A glutamate near the end of a helix is the landmark of this site on NT5C, a bacterial 5' nucleotidase (deoxy, pyrimidine, type C). It sits between an arginine and an isoleucine, so a binder meets negative charge, positive charge and nonpolar surface side by side.

Target sequence: MDIEPRLGVDFGRVIHGGLLAPGDDDTVFLDGTFEEALASSATEGVYEVLPGLVEAFGGRAWIISKCGERVQKRTLAWLDHHDFYARTGIPRSNVRFCRKRRDKARHCAELGITHMIDDRLDVHDAVREIVPYRYLFGPKAGPDWVRHVPDWDAARVIREDIPVEPSRPATRRSR

Starting minibinder, 64 residues: MSEDELFEAFIATMKLLRYLLEQMRARGGDPADIEAIRRLRRTIRRAFVRFMLARAERRRRRRR

Predicted structure:
Amino acid sequence: MDIEPRLGVDFGRVIHGGLLAPGDDDTVFLDGTFEEALASSATEGVYEVLPGLVEAFGGRAWIISKCGERVQKRTLAWLDHHDFYARTGIPRSNVRFCRKRRDKARHCAELGITHMIDDRLDVHDAVREIVPYRYLFGPKAGPDWVRHVPDWDAARVIREDIPVEPSRPATRRSR
Amino acid sequence: MSEDELFEAFIATMKLLRYLLEQMRARGGDPADIEAIRRLRRTIRRAFVRFMLARAERRRRRRR
């Protein structure tokens, strides 16, 4: 009995504030006013691609973010403000926060995450023994043990890595 | 053994098996034998993750 496919998605520089020009850091979310943080943009392409991925995973998708309490509060407010859950199909109850990269690996194991999108190679290294499909998001390519997805349009390939349901006949003599 | 120690033991075990695979490939190991060990690693990972998932579900039910 295999674990059903389950998608994990990072928030910072994946859902929010990614794909910025070199030198254009997303400092508004940390350093700006609350109103400025709420108004800050989703990463280009996320609303065009992520909903289809969530559907392909049968709604089994989580946001898994490493950040401190202040950023956690801003993240939740931002997700609510942009109606993110309705627009993508990720359940509000599927947002998880942690403080350390090792905690991401523990969350992935406890959630049964099979496919993980994250912009940080050190996160992929931390989950390498847990998560079989790892996607390095953003313009910088990585080593051969991750699949590089430079932007959300490229992330469409993740659907191709979802195992086809086994051709399992009705339970008759073949079981 | 604590839950953290169990998790770390699993991680260490999987890293050792990955290292073994890397060494076998570098030395021209038989593709069928390499694939057998890859399948074993996938089986172990699946079993441990199911164990962790089941334990996490039980904790959520108790805490509500």

The binder uses two helices. Helix 1 lays F7, F10 and I11 against target I130, while binder R18 and R41, one from each helix, form salt bridges with that glutamate, E129. Helix 2 continues past the target's N-terminus and its A109–L111 stretch.

Structures and outcomes here are computed rather than measured, with every effect coming from a comparison of predicted interfaces. Each step applies one or more swaps to the parent sequence, the best binder so far, and only improvements are carried forward.

## Step 1: Position 14

M14→L, in helix 1, is predicted to weaken binding. Both side chains rest against target E129, but binder F7 loses target A105 and binder F10 loses target I130, even as helix 2 gains contacts. Branched leucine may seat helix 1 less comfortably than flexible methionine.

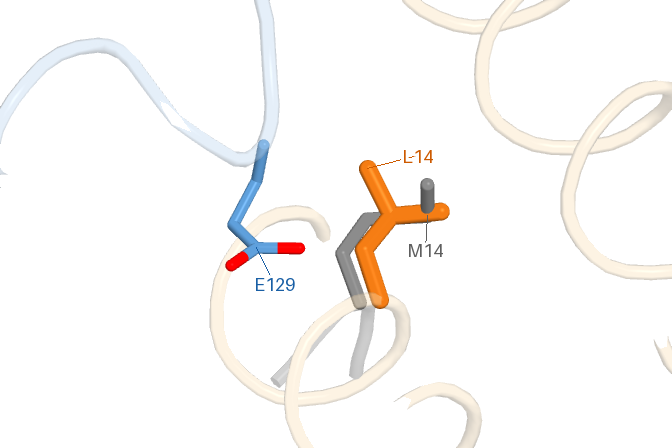
M14→L beside target E129, with the old side chain gray, the new one orange and the target blue. Each close-up shows one of several predicted models, with close polar atoms joined by dashes; the text goes by what most predictions agree on, which may be fewer bonds.

## Step 2: Positions 8, 15 and 37

Together, E8→D, K15→E and I37→V weaken predicted binding. Binder D8 gains a salt bridge with target R102, and position 37 stays off the interface. Binder E15 still lies against target E129, so placing acid beside acid is a plausible cost, though no swap is isolated.

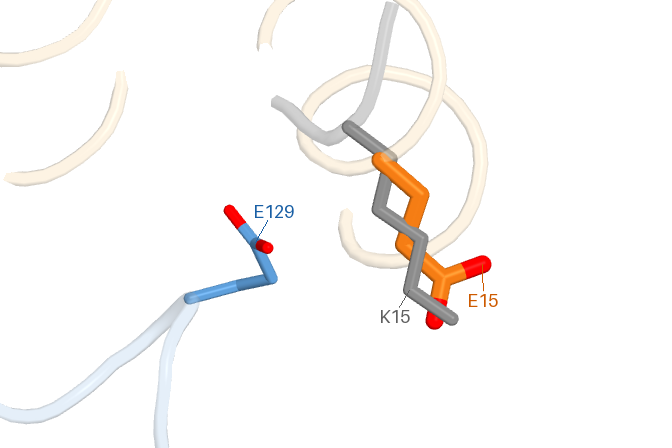
K15→E beside target E129.

## Step 3: Position 4

With D4→F, binding is predicted to weaken. The aspartate, early in helix 1, pairs with target R106, whereas phenylalanine only grazes target R102. Binder A56 also loses target E110. The ring apparently finds too little surface to repay the lost salt bridge.

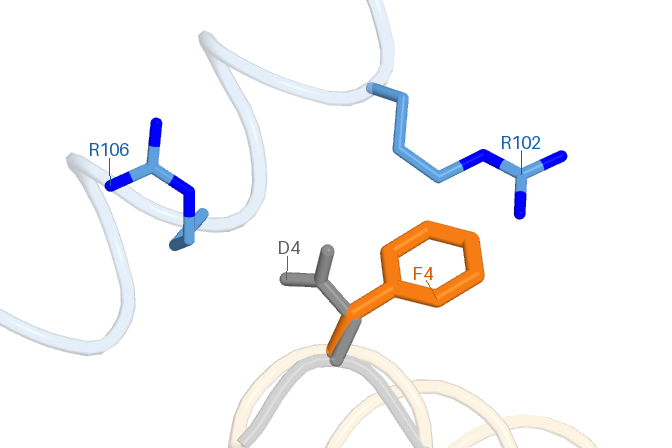
D4→F with target R102 and R106.

## Step 4: Position 18

R18→T is predicted to weaken binding greatly. This helix 1 arginine lies along target R128, despite their shared charge, and bridges to target E129. Threonine scarcely reaches E129, binder I11 and R41 lose it too, and binder R45 leaves target P132. The long, positive side chain seems to hold this whole neighborhood in place.

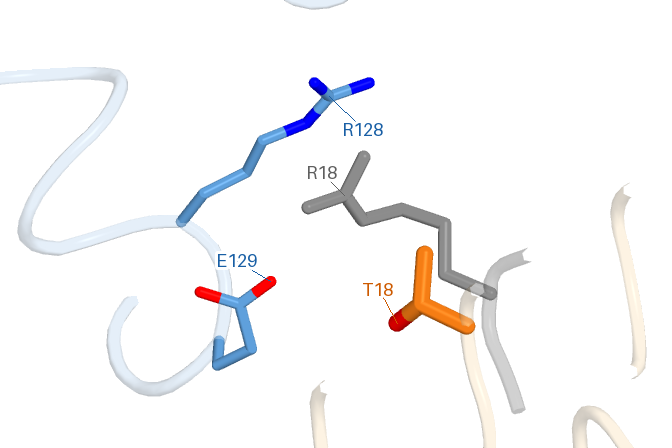
R18→T with target R128 and E129.

## Step 5: Position 53

L53→D, in helix 2, sharply weakens modelled binding. Leucine nestles against target R6 and L111, while aspartate merely brushes target R6 and E110. Binder F10 also loses target I130. A short carboxylate is probably a poor substitute beside a nonpolar leucine and another acid.

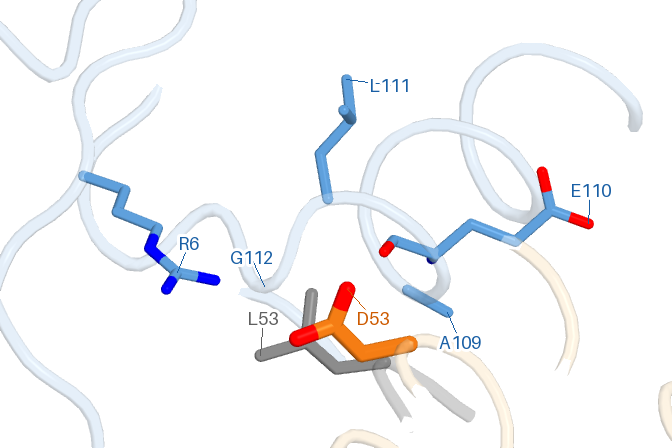
L53→D among target R6, E110 and L111.

## Step 6: Positions 3, 22 and 46

The combination E3→L, E22→K and R46→Y is predicted to weaken binding severely. In helix 1, the two glutamates give up faint contacts with target R106 and R128, respectively. In helix 2, Y46 covers target M1 and D2 and trades the salt bridge with D2 for a hydrogen bond to its backbone. Removing acids near target arginines may hurt, but the cost cannot be assigned to one swap.

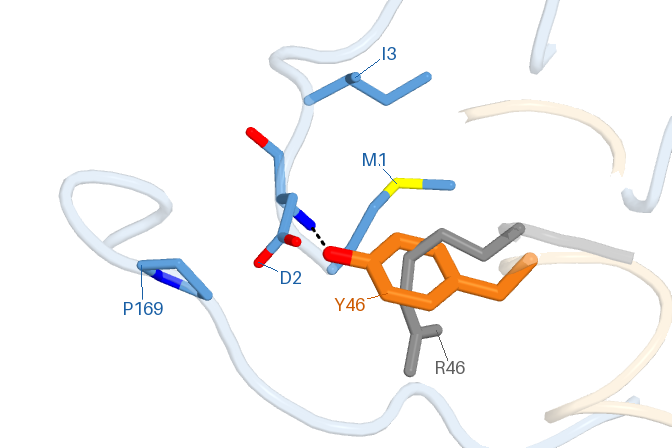
R46→Y with target M1, D2 and I3.

## Step 7: Position 23

Q23→E leaves predicted binding about the same. Neither side chain holds a contact with the target from this spot in helix 1. Neighboring binder E22 gains a salt bridge with target R128, to no evident benefit.

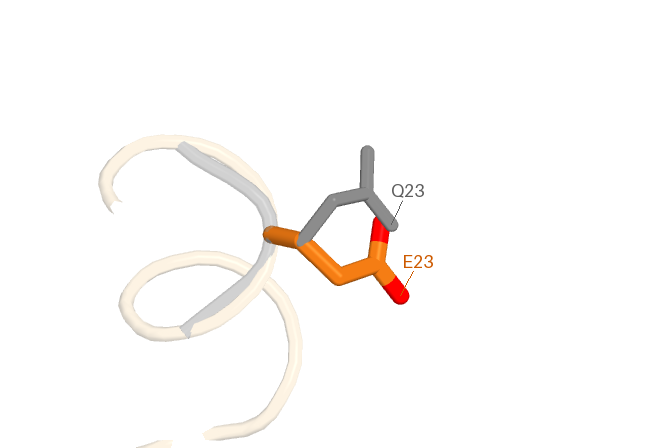
Q23→E, with no target residue near enough to draw.

## Step 8: Positions 18, 49 and 59

With R18→Q, V49→T and R59→H, binding is expected to weaken greatly. In the parent sequence, these positions engage target E129, I3 and E110, respectively. The variant cannot be placed reliably, so its contacts are unknown. Losing binder R18 is a reasonable suspect after step 4, although the other swaps may contribute.

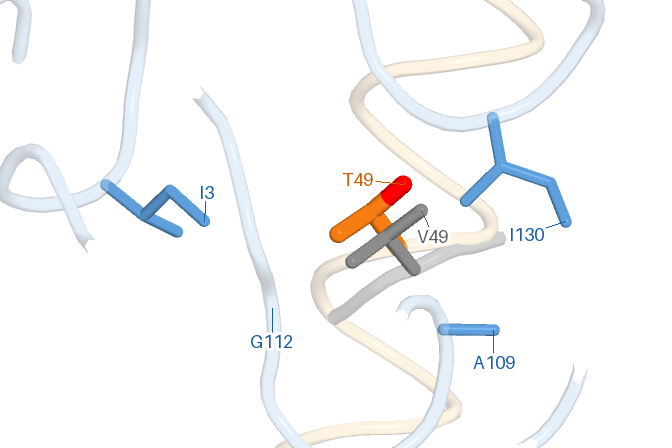
V49→T with target I3, A109, G112 and I130.

## Step 9: Position 46

R46→I is predicted to strengthen binding. Arginine forms a salt bridge with target D2, whereas isoleucine settles against target I3, and binder L53 gains target G112. Covering nonpolar surface may be worth more here than an ion pair that competes with water. The swap enters the parent sequence.

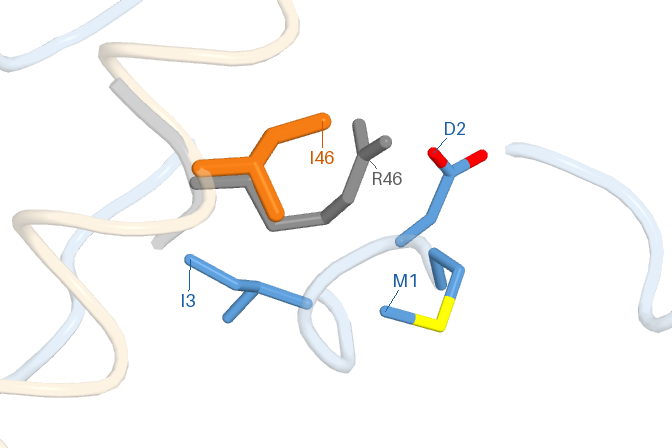
R46→I with target M1, D2 and I3.

## Step 10: Position 4

D4→E makes little difference to predicted binding. The salt bridge with target R106 fades to a glancing contact, and binder E3 comes near the like charge of target E110. Set beside step 3, this suggests that keeping an acid here matters more than forming that exact bridge.

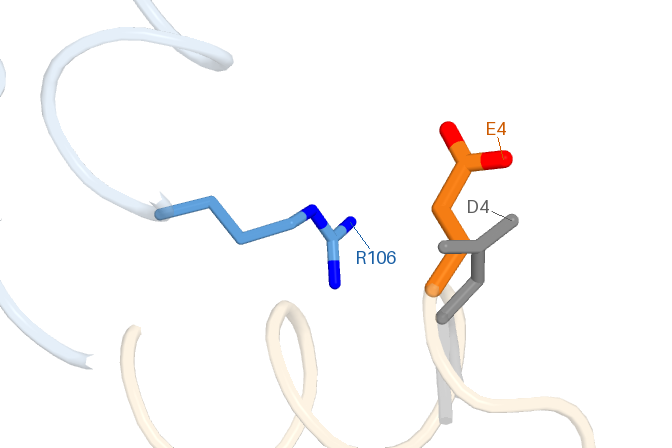
D4→E beside target R106.

## Step 11: Positions 14, 15 and 46

M14→K, K15→R and I46→Y together weaken modelled binding drastically. Beforehand, binder M14 and K15 touch target E129, and binder I46 touches target I3. Afterward, no dependable arrangement emerges, so contacts cannot explain the result. Tyrosine at 46 now appears in two large losses, but never alone.

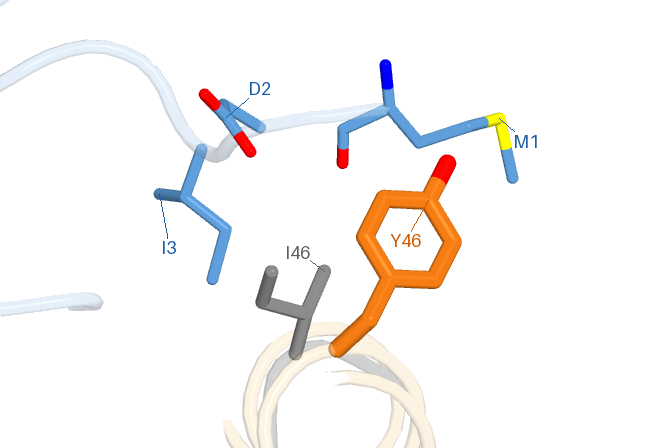
I46→Y laid onto the earlier design's pose, with target M1, D2 and I3.

## Step 12: Positions 7, 8 and 50

F7→W, E8→Q and R50→E are jointly predicted to weaken binding. Tryptophan keeps target A105, R106 and I130 and adds A109. However, Q8 drops the salt bridge that binder E8 makes with target R102 in the current parent sequence. Binder E50 loses target I3 and the hydrogen bonds to the backbone of target M1 and D2. These losses may outweigh anything the larger ring offers.

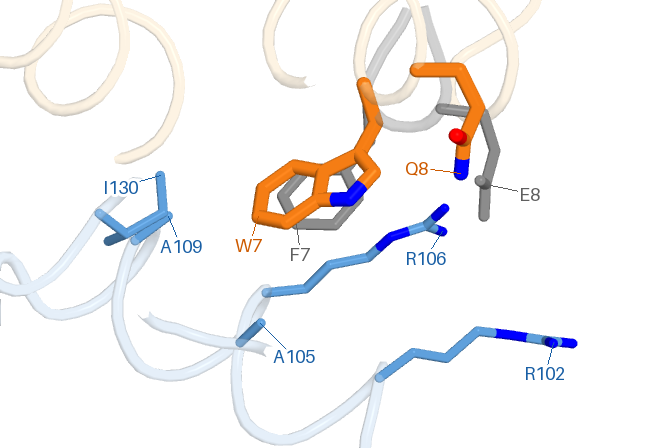
F7→W and E8→Q with target R102, A105, R106, A109 and I130.

## Step 13: Positions 19, 42 and 53

Together, Y19→H, R42→E and L53→R strengthen predicted binding. Binder H19 and E42 make no lasting target contact. Binder R53 keeps target L111 and G112 and adds E110, despite approaching positive target R6, so its long stem probably stands in for leucine. Binder R45 gains a hydrogen bond to the backbone of target I130, while binder R50 loses one to target M1. Credit cannot be divided, and all three swaps carry forward.

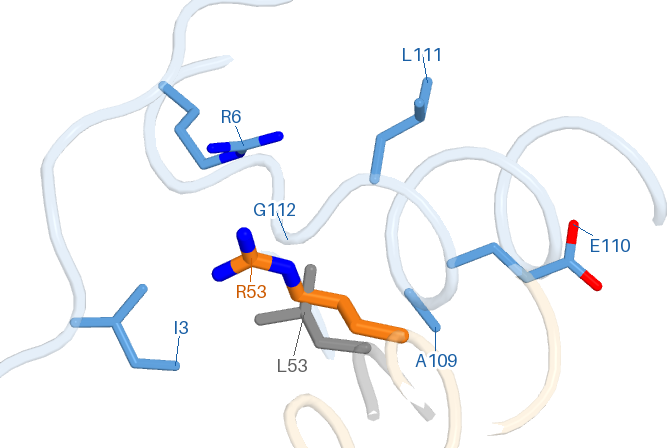
L53→R among target R6, E110, L111 and G112.

## Step 14: Positions 46, 52 and 59

With I46→M, M52→L and R59→H, all in helix 2, binding is predicted to weaken. Binder M46 still meets target I3. Binder M52 lies across target A109 and E110, but leucine only skims A109, and histidine gives up the salt bridge from binder R59 to E110. A looser hold on E110 is a likely explanation, though the swaps are not separated.

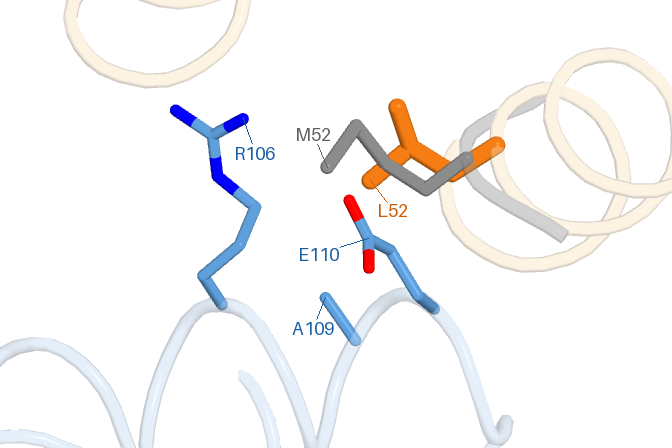
M52→L with target R106, A109 and E110.

## Step 15: Position 46

After I46→L, predicted binding is essentially unchanged. Both side chains lean on target I3, suggesting that either aliphatic shape fits. The parent sequence keeps isoleucine.

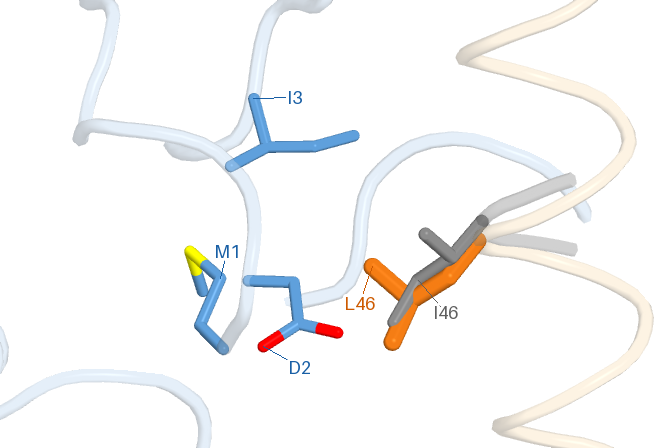
I46→L with target M1, D2 and I3.

## Step 16: Position 63

R63→G is neutral for modelled binding. The position lies at the far end of helix 2, where neither residue steadily touches the target.

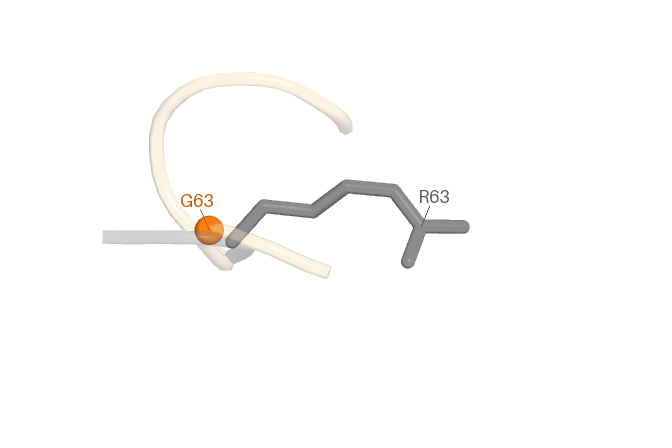
R63→G, with no target residue close enough to show.

## Step 17: Position 53

R53→M is predicted to strengthen binding. Methionine keeps target L111 and G112, gives up target E110 and removes the positive charge near target R6. Binder R50 also gains a hydrogen bond to the backbone of target D2. A long, neutral side chain plausibly preserves the useful packing without the repulsion, and the swap is kept.

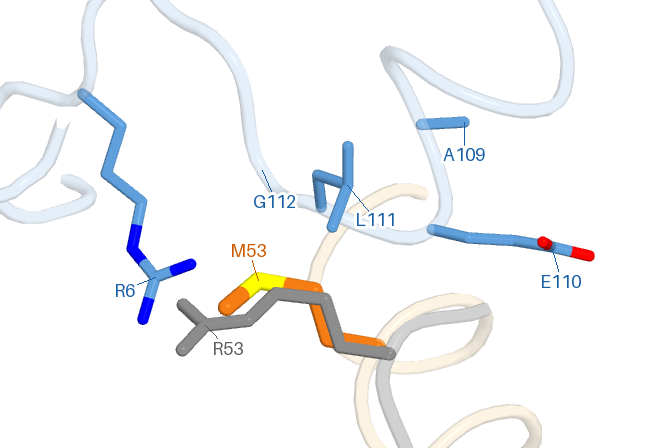
R53→M among target R6, E110, L111 and G112.

## The resulting design

The best design comes from step 17 and differs from the start by Y19→H, R42→E, R46→I and L53→M. It is predicted to bind far more strongly than the start, through a confidently modelled interface.

Final sequence: MSEDELFEAFIATMKLLRHLLEQMRARGGDPADIEAIRRLRETIRIAFVRFMMARAERRRRRRR

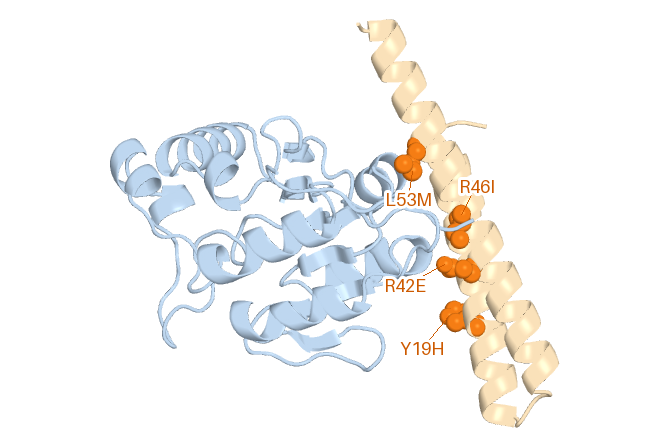
The final complex, with the target pale blue, the binder pale orange and side chains that differ from the start as orange spheres.

## What this target wants

The predictions favor a nonpolar core bordered by matching charges. Binder F7, F10, I11 and F48 cover target I130, while arginines at 18 and 41 hold target E129. An acid at binder position 4 suits target R106, and methionine is preferred to leucine at binder position 14.

Along helix 2, the models favor isoleucine or leucine at 46 against target I3, and methionine at 53 against target L111 and G112. They also support keeping binder R50 for the target's N-terminal backbone, and binder M52 and R59 for target E110, although that evidence comes from combined swaps.

The clearest things to avoid, by prediction, are a short neutral residue at binder position 18, aspartate at 53 and phenylalanine at 4. An acid at 15 and tyrosine at 46 also deserve caution, but neither is tested alone.